# Mutating an antibody Fv against a BrnT family toxin

Our target was a BrnT family toxin: MGGLDQFWQKQLVSIMGFDWNEANQTKNYFKHAVSWQEVEEIFANQPLLILPDQQHSKNEIRYYALGRTNQNKQLLIVFTIRQNLIRVISARNQNKKERQTYAKI

We started from this Fv, with each chain numbered sequentially: VH: EVQLQQSGAELVKPGASVKLSCTASGFTFTSYFVHWVKQRPEKGLEWIGRISTRSGDTKYDPKFQDKATITADTSSNTAYLQLSSLTSEDTAVYYCAGRGIFGLLYWGQGTTLTVSS VL: DIQMTQSPASLSASVGETVTITCRASGNIYNNLAWYQQKQGKSPQLLVYNANGLLDGVPSRFSGSGSGTQYSLKINSLQPEDFGSYYCQHSYGNIITFGGGTKLEIK

Predicted structure:
Amino acid sequence: MGGLDQFWQKQLVSIMGFDWNEANQTKNYFKHAVSWQEVEEIFANQPLLILPDQQHSKNEIRYYALGRTNQNKQLLIVFTIRQNLIRVISARNQNKKERQTYAKI
Amino acid sequence: EVQLQQSGAELVKPGASVKLSCTASGFTFTSYFVHWVKQRPEKGLEWIGRISTRSGDTKYDPKFQDKATITADTSSNTAYLQLSSLTSEDTAVYYCAGRGIFGLLYWGQGTTLTVSS
Amino acid sequence: DIQMTQSPASLSASVGETVTITCRASGNIYNNLAWYQQKQGKSPQLLVYNANGLLDGVPSRFSGSGSGTQYSLKINSLQPEDFGSYYCQHSYGNIITFGGGTKLEIK
């Protein structure tokens, strides 16, 4: 019911954590004022909406996530899954259209 | 296969400190969170806190802020829970657990701590 | 912060019965709720995630339900191996709150 369908729940249930490297751990903070801690929070909070990113899924499936941090900051995260870890590609605040979509779930 | 192996039982005197360990195998230690959970005899589960094994960042339940210190050593794939100024209220089983996205997926076997004069 | 109230604290039932354990949150937790089973002398084990998702290997007689502030774990047709303690758990971010637990005993 919290905006995450059963298919994506089953894909995520075995995920143990995140595949951060030095470059991507701080990138979104400098670019969007989104810390890596805040990114991790959205995957532990509901509602969480995950959709495949058809535009960027040529060689490796990418996903969009719409979620909230512990302080209710509403984020969009682009990520992929590698070896049971989430590899975050980008993270930023939701725009108005994304917030409207997120509010309906 | 993912395993969390905890250190053995401890019997300590009031006022002392103790350091419990939790060694991980079967996955990349630096990519996840290790949580610590207390269970007193015939009591429920109490979350103590957690550590990010990548950054060393910690968070604690306020009840344990002045009691517990959580650390990690990536070279040995081991997380630690240090408990200070021990009292009889610290007598409990202590679990470490590996967090997945939806909950605590992998649990150590528990370490029994007995604080007795 | 969110408080979790679990009830009942203990429950006696016979093999073959159906039981329900409930967990109430002090505010909306958006299905971010897990259920754990702890058999005597063992570590807890995750059974249900996101309020209604069953982990692989959990018997189908277990089901989770609820939304908002009210959540339940239902066990149909109790088996001898189902006796033990059950905990609900809410998390937001990397902060975890457990319910007080329910001890399920054989009648």

Every structure and outcome here came from computed predictions of the interface, and none was checked by experiment.

## CDR-H2, CDR-H1 and the Glu40 region

The first mutant, VH Arg54Gly with VL Asn52Asp, scored above the starting design and became the baseline. In CDR-H2, the arginine had lain against target Trp20 and hydrogen-bonded to its backbone, whereas glycine only grazed target Trp36. In CDR-L2, the aspartate gained a hydrogen bond to target Gln6. The pose also shifted, bringing VH Phe29 onto target Leu85 and VH Ser31 into a hydrogen bond with target Glu40. That reseating may explain the gain, although we cannot credit either mutation alone.

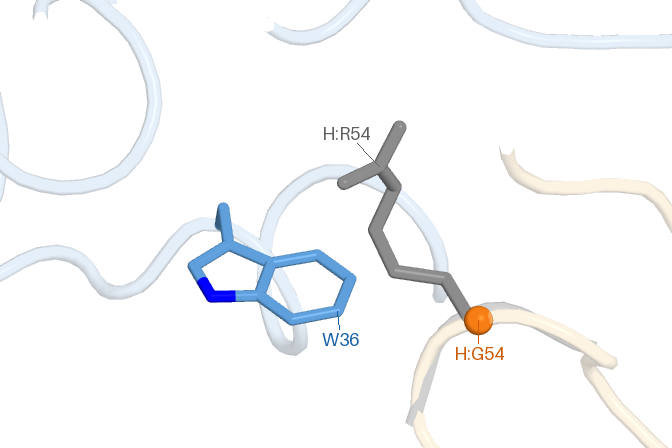
VH Arg54Gly near target Trp36, with the old binder laid onto the new pose, the old side chain gray, the new one orange and the target blue. Throughout, dashed lines are the polar contacts of just the one model drawn; the text follows the consensus of the predictions, so the two can differ.

Next came VH Phe29Leu/Phe33Val/Ser55Lys with VL Asn94Gly, which was predicted to be very harmful. No reliable pose emerged, so we have only the old contacts to reason from. VH Phe29 had rested on target Met16, Gly17 and Leu85, VH Phe33 on target Phe18, Glu40 and Ala44, and VH Ser55 on target Trp36 and Gln37. VL Asn94 had hardly touched the toxin. Shrinking both CDR-H1 aromatics plausibly left a largely nonpolar patch poorly covered.

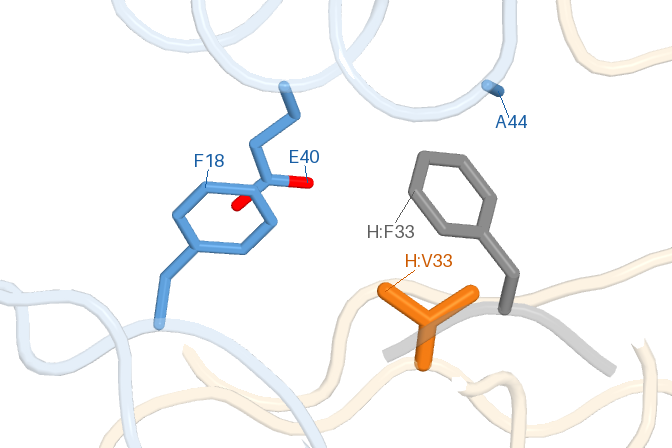
VH Phe33Val with target Phe18, Glu40 and Ala44.

VH Tyr32Glu/Phe33Leu/Asp57Tyr with VL Leu55Met scored far below the baseline and could not be placed with confidence. VH Tyr32 had covered target Met16, an unpromising neighbour for a carboxylate, and the VH Phe33 ring was again gone. Replacing VH Asp57 removed a like charge near target Glu41, but also the hydrogen-bond partner of target Asn70. VL Leu55 had touched target Val13. Any of these mutations could have contributed.

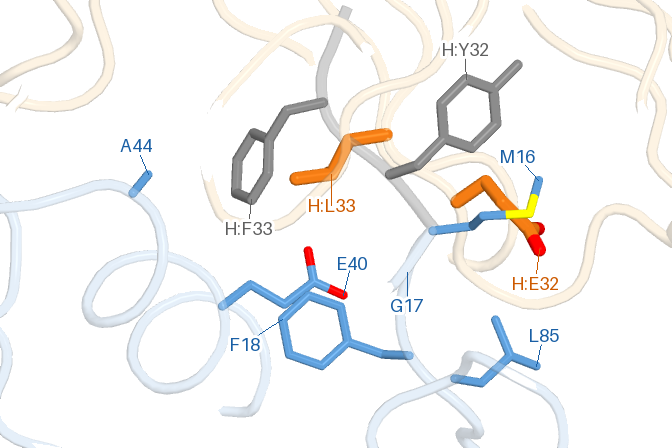
VH Tyr32Glu/Phe33Leu with target Met16, Phe18, Glu40 and Ala44.

VH Ser31Arg/Tyr106Phe was a much poorer predicted binder, with no dependable pose. VH Ser31 had paired backbone to backbone with target Phe18 and hydrogen-bonded to target Glu40. You might expect arginine to suit that acid, but there may have been too little room. We also cannot dismiss the loss of the hydroxyl from VH Tyr106, which had sat against target Met16.

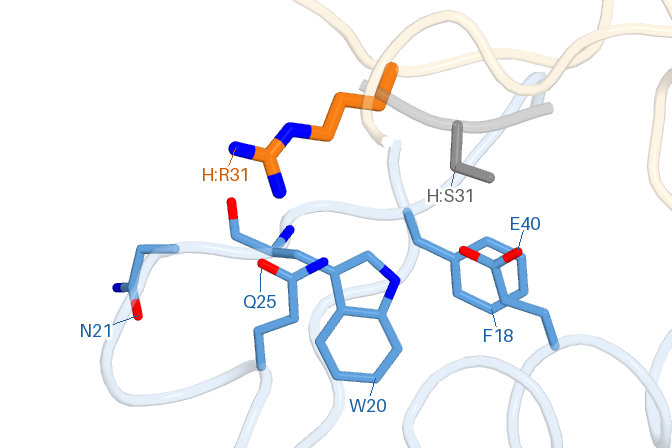
VH Ser31Arg with target Phe18, Trp20, Asn21, Gln25 and Glu40.

The single mutation VH Ser52Ile was expected to help, and it joined the baseline. This CDR-H2 serine had hydrogen-bonded to target Glu40; isoleucine instead nestled against target Glu40 and Ala44. Nearby, VH Ser31 gained packing with target Phe18. Remember that glutamate has a nonpolar stem: covering it and the neighbouring alanine was apparently worth more than the hydrogen bond.

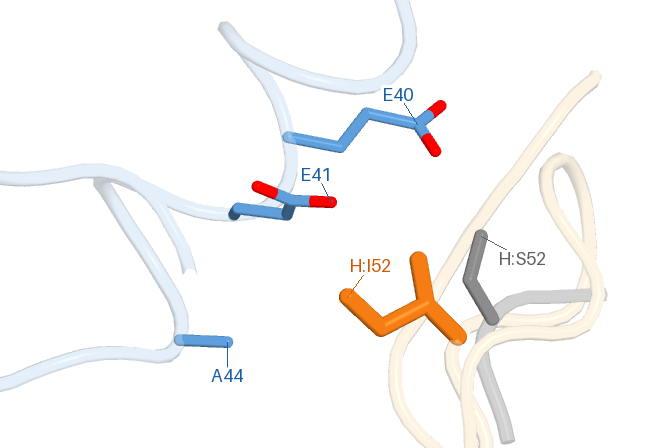
VH Ser52Ile with target Glu40, Glu41 and Ala44.

## CDR-H3, CDR-L2 and the target's N-terminal stretch

VH Tyr32Leu/Gly100Ala was predicted to be harmless but no improvement, so the baseline stayed. Leucine kept the tyrosine's contact with target Met16. In CDR-H3, the glycine had skimmed target Ile15, while alanine leaned on target Ser14. The methionine thus seemed to accept an aliphatic partner in place of a ring.

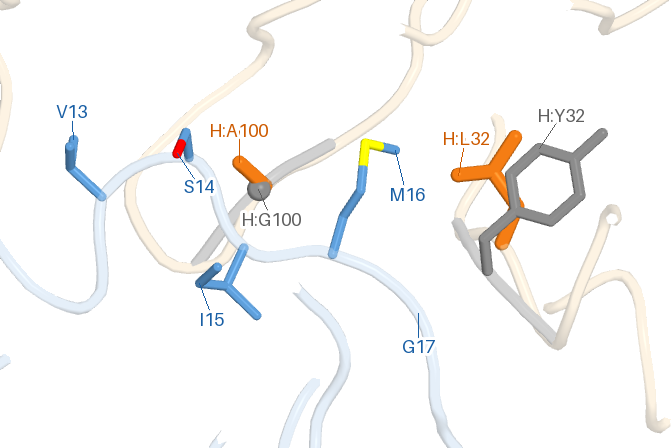
VH Tyr32Leu/Gly100Ala with target Val13 through Gly17.

With VH Phe27Asn/Arg99Ile/Phe102Glu/Leu105Phe, the design scored below the baseline. VH Phe102 had spanned Gln9, Leu12 and Val13 on a target helix, where glutamate found no lasting contact. Isoleucine at VH 99 lost the arginine's hydrogen bond to the backbone of target Phe43. VH 105 still met target Ser14, and VH 27 had no stable contact before or after. Trading a ring for a charge on that mostly hydrophobic helix face was a likely cost.

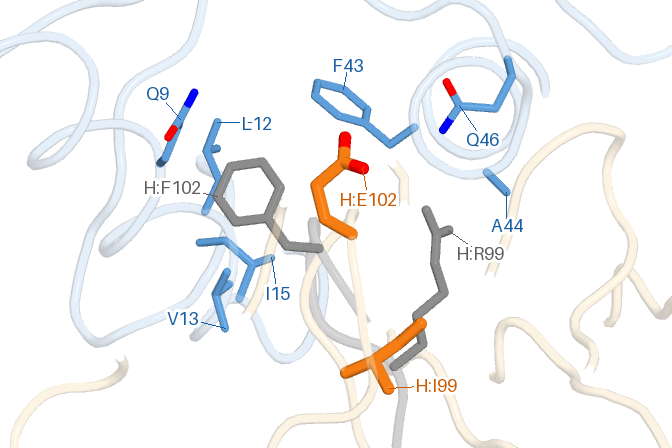
VH Arg99Ile/Phe102Glu with target Gln9, Leu12, Val13, Ile15 and Phe43.

VL Gly53Val/Ser91Thr/Ile95Pro/Ile96Trp was a better predicted binder, and all four mutations entered the baseline. In CDR-L2, glycine had scarcely reached target Gln6, whereas valine packed against target Gln6 and Lys10. In CDR-L3, position 91 still only brushed target Gln46, and positions 95 and 96 still lacked any consistent contact. The valine offered the most direct explanation, though the others may have acted through loop shape or chain pairing.

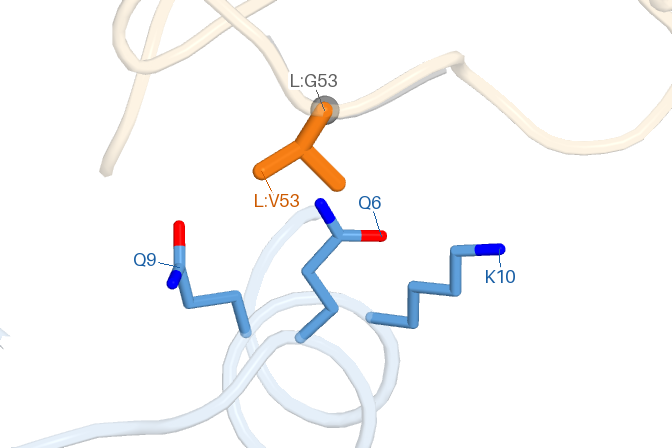
VL Gly53Val with target Gln6, Gln9 and Lys10.

VH Arg99Ile/Phe102Ala/Tyr106Leu with VL Thr91Val was expected to hurt and was set aside. Alanine at VH 102 lost the contacts with target Gln9, Leu12 and Val13, and VH 99 again lost its bond to target Phe43. VH Leu106 still touched target Met16, and the VL Val91 backbone gained a hydrogen bond to target Gln46. The uncovered helix was again a suspect, but both Phe102 mutants also carried Arg99Ile.

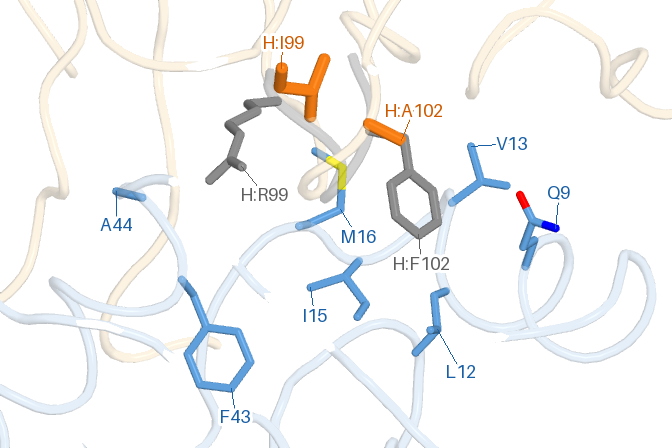
VH Arg99Ile/Phe102Ala with target Gln9, Leu12, Val13, Met16 and Phe43.

Pairing VH Tyr106Asn with VL Val53Leu gave a poorer predicted binder. The leucine kept target Gln6 but exchanged target Lys10 for Gln9. The asparagine still touched target Met16, yet VH Val2 and Phe27 both lost their contacts with it. A small polar residue in place of tyrosine may have loosened the hydrophobic cluster around that methionine.

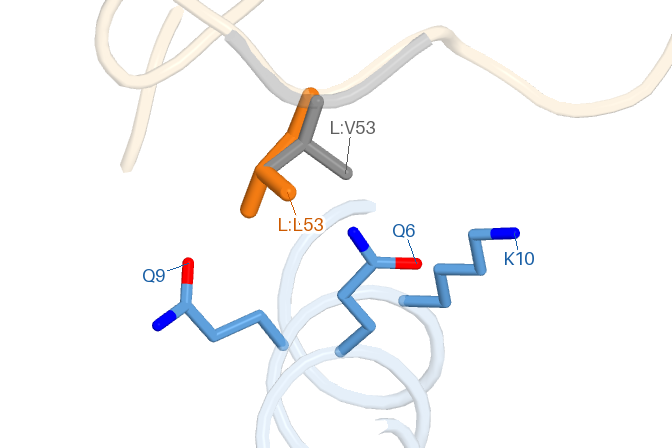
VL Val53Leu with target Gln6, Gln9 and Lys10.

On its own, VH Arg99Gln scored about level with the baseline and was not kept. The hydrogen bond to the target Phe43 backbone disappeared, leaving only glancing contacts with target Ile15, Met16 and Phe43. So the arginine looked dispensable. That pointed toward VH Phe102 in the earlier losses, although glutamine could not tell us how well isoleucine fitted.

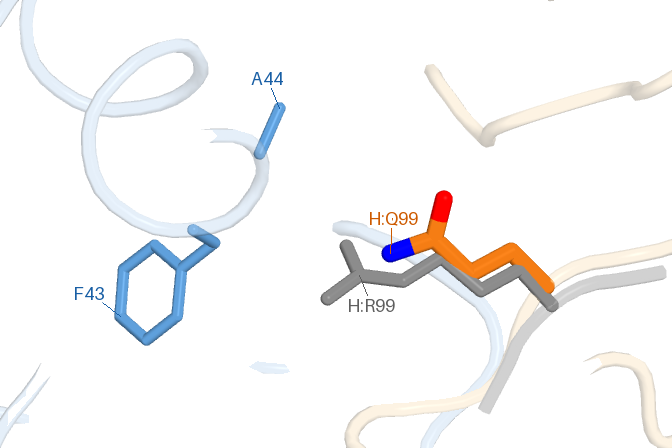
VH Arg99Gln with target Phe43 and Ala44.

## The target's Ile15 to Trp20 loop and its surroundings

VH Phe27Ser/Phe33Lys/Ser55Val with VL Leu55Trp was expected to hurt badly, and its pose was too uncertain to interpret. In the baseline, VH Phe33 lay among target Phe18, Phe43 and Ala44, where burying a lysine would probably be costly. But VH Phe27 had also touched target Met16, VH Ser55 had hydrogen-bonded to target Glu40, and VL Leu55 had met target Val13, so the blame could not be assigned.

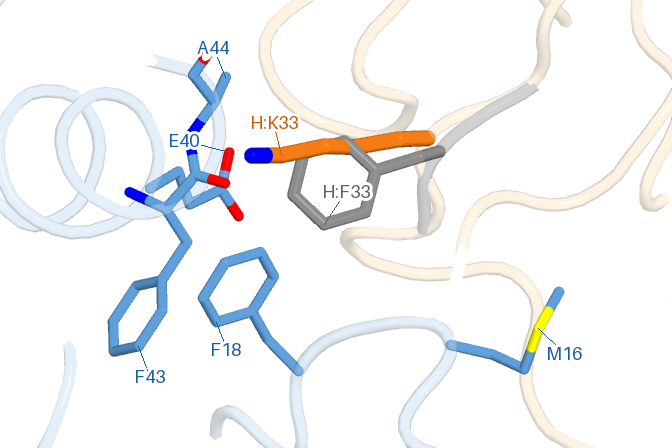
VH Phe33Lys, laid onto the earlier design's pose, with target Met16, Phe18, Glu40, Phe43 and Ala44.

VH Thr30Ser/Arg99Gly/Gly100Ala with VL Val53Ile was predicted to be helpful and became the baseline. Serine preserved the threonine's hydrogen bonds to the backbone of target Phe18 and Trp20. VH Gly99 gave up the bond to target Phe43, while VH Ala100 settled against target Ile15 and paired with its backbone. VL 53 moved from target Gln6 and Lys10 to Gln9. Since Gly100Ala had brought no gain alongside VH Tyr32Leu, perhaps the adjacent glycine let CDR-H3 fit differently, but no mutant isolated that effect.

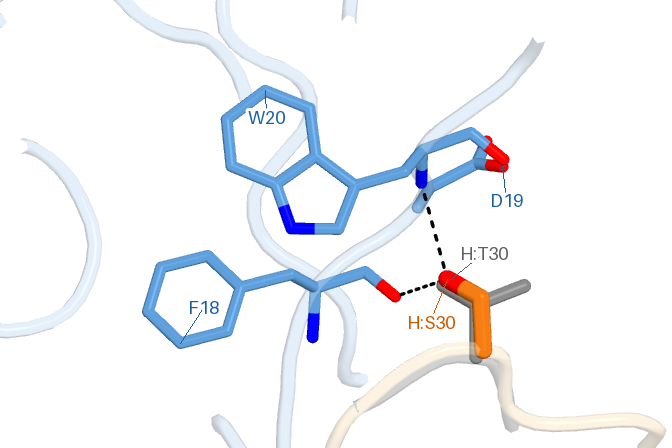
VH Thr30Ser with target Phe18, Asp19 and Trp20.

VH Tyr32Asn/Phe102Tyr scored about the same as the baseline, which stayed in place. Asparagine retained the contact with target Met16, and the new tyrosine covered target Gln9, Leu12 and Val13 as phenylalanine had. VH Ser30 lost its hydrogen bonds to the target backbone but picked up target Leu85. Either aromatic ring seemed to serve at VH 102.

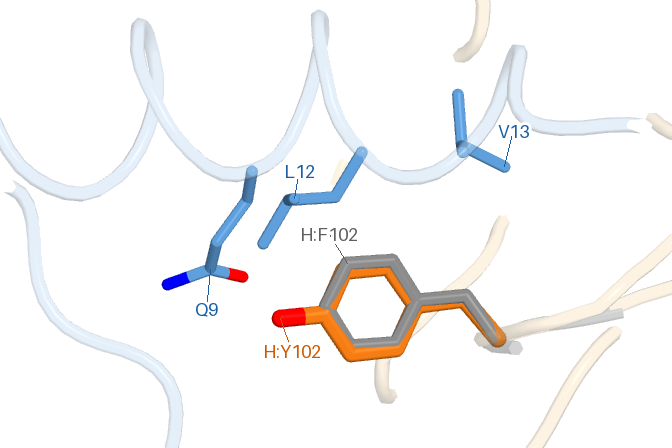
VH Phe102Tyr with target Gln9, Leu12 and Val13.

VH Ile52Phe with VL Asn50Asp scored far below the baseline. Phenylalanine kept the contact with target Glu40 and added target Ala44, while aspartate kept the hydrogen bond to target Gln9. However, VH Ser55 lost its hydrogen bonds to target Glu40, and VH Ser31 its packing with target Phe18. The larger ring may have pushed its neighbours away, though the new VL charge could also have mattered.

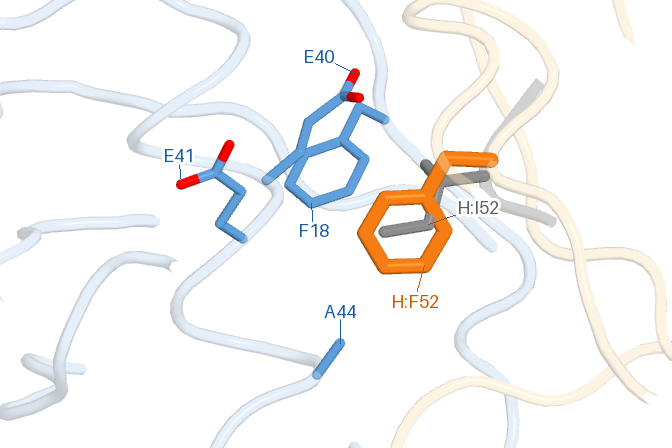
VH Ile52Phe with target Phe18, Glu40, Glu41 and Ala44.

## The whole interface

The best design carried VH Thr30Ser/Ser52Ile/Arg54Gly/Arg99Gly/Gly100Ala and VL Asn52Asp/Gly53Ile/Ser91Thr/Ile95Pro/Ile96Trp. It was a far better predicted binder than the start, with a confidently modelled interface.

Its sequence was: VH: EVQLQQSGAELVKPGASVKLSCTASGFTFSSYFVHWVKQRPEKGLEWIGRIITGSGDTKYDPKFQDKATITADTSSNTAYLQLSSLTSEDTAVYYCAGGAIFGLLYWGQGTTLTVSS VL: DIQMTQSPASLSASVGETVTITCRASGNIYNNLAWYQQKQGKSPQLLVYNADILLDGVPSRFSGSGSGTQYSLKINSLQPEDFGSYYCQHTYGNPWTFGGGTKLEIK

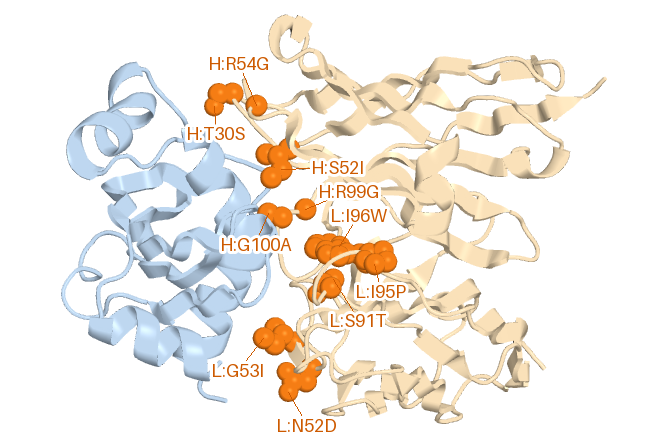
The final complex, with the target pale blue, the binder pale orange and side chains that differ from the start as orange spheres.

So what did this target want? The predictions favored a binder that paired with the backbone of target Ile15, Met16 and Phe18, with small residues at VH 30, 31, 99 and 100. Around these they favored aromatics: VH Phe29 and Tyr106 at target Met16, VH Phe33 at target Phe18, and phenylalanine or tyrosine at VH 102 over target Leu12 and Val13. Near target Glu40 they favored isoleucine at VH 52 beside serine at VH 55, and near target Gln9 and Lys10, valine or isoleucine at VL 53. VH 32 tolerated leucine or asparagine.

The predictions argued against losing those key rings, putting charges on the hydrophobic patches, or crowding VH 31 and 52 with very large side chains. Most of those warnings came from mutations made together, so they remain inferences about any single position.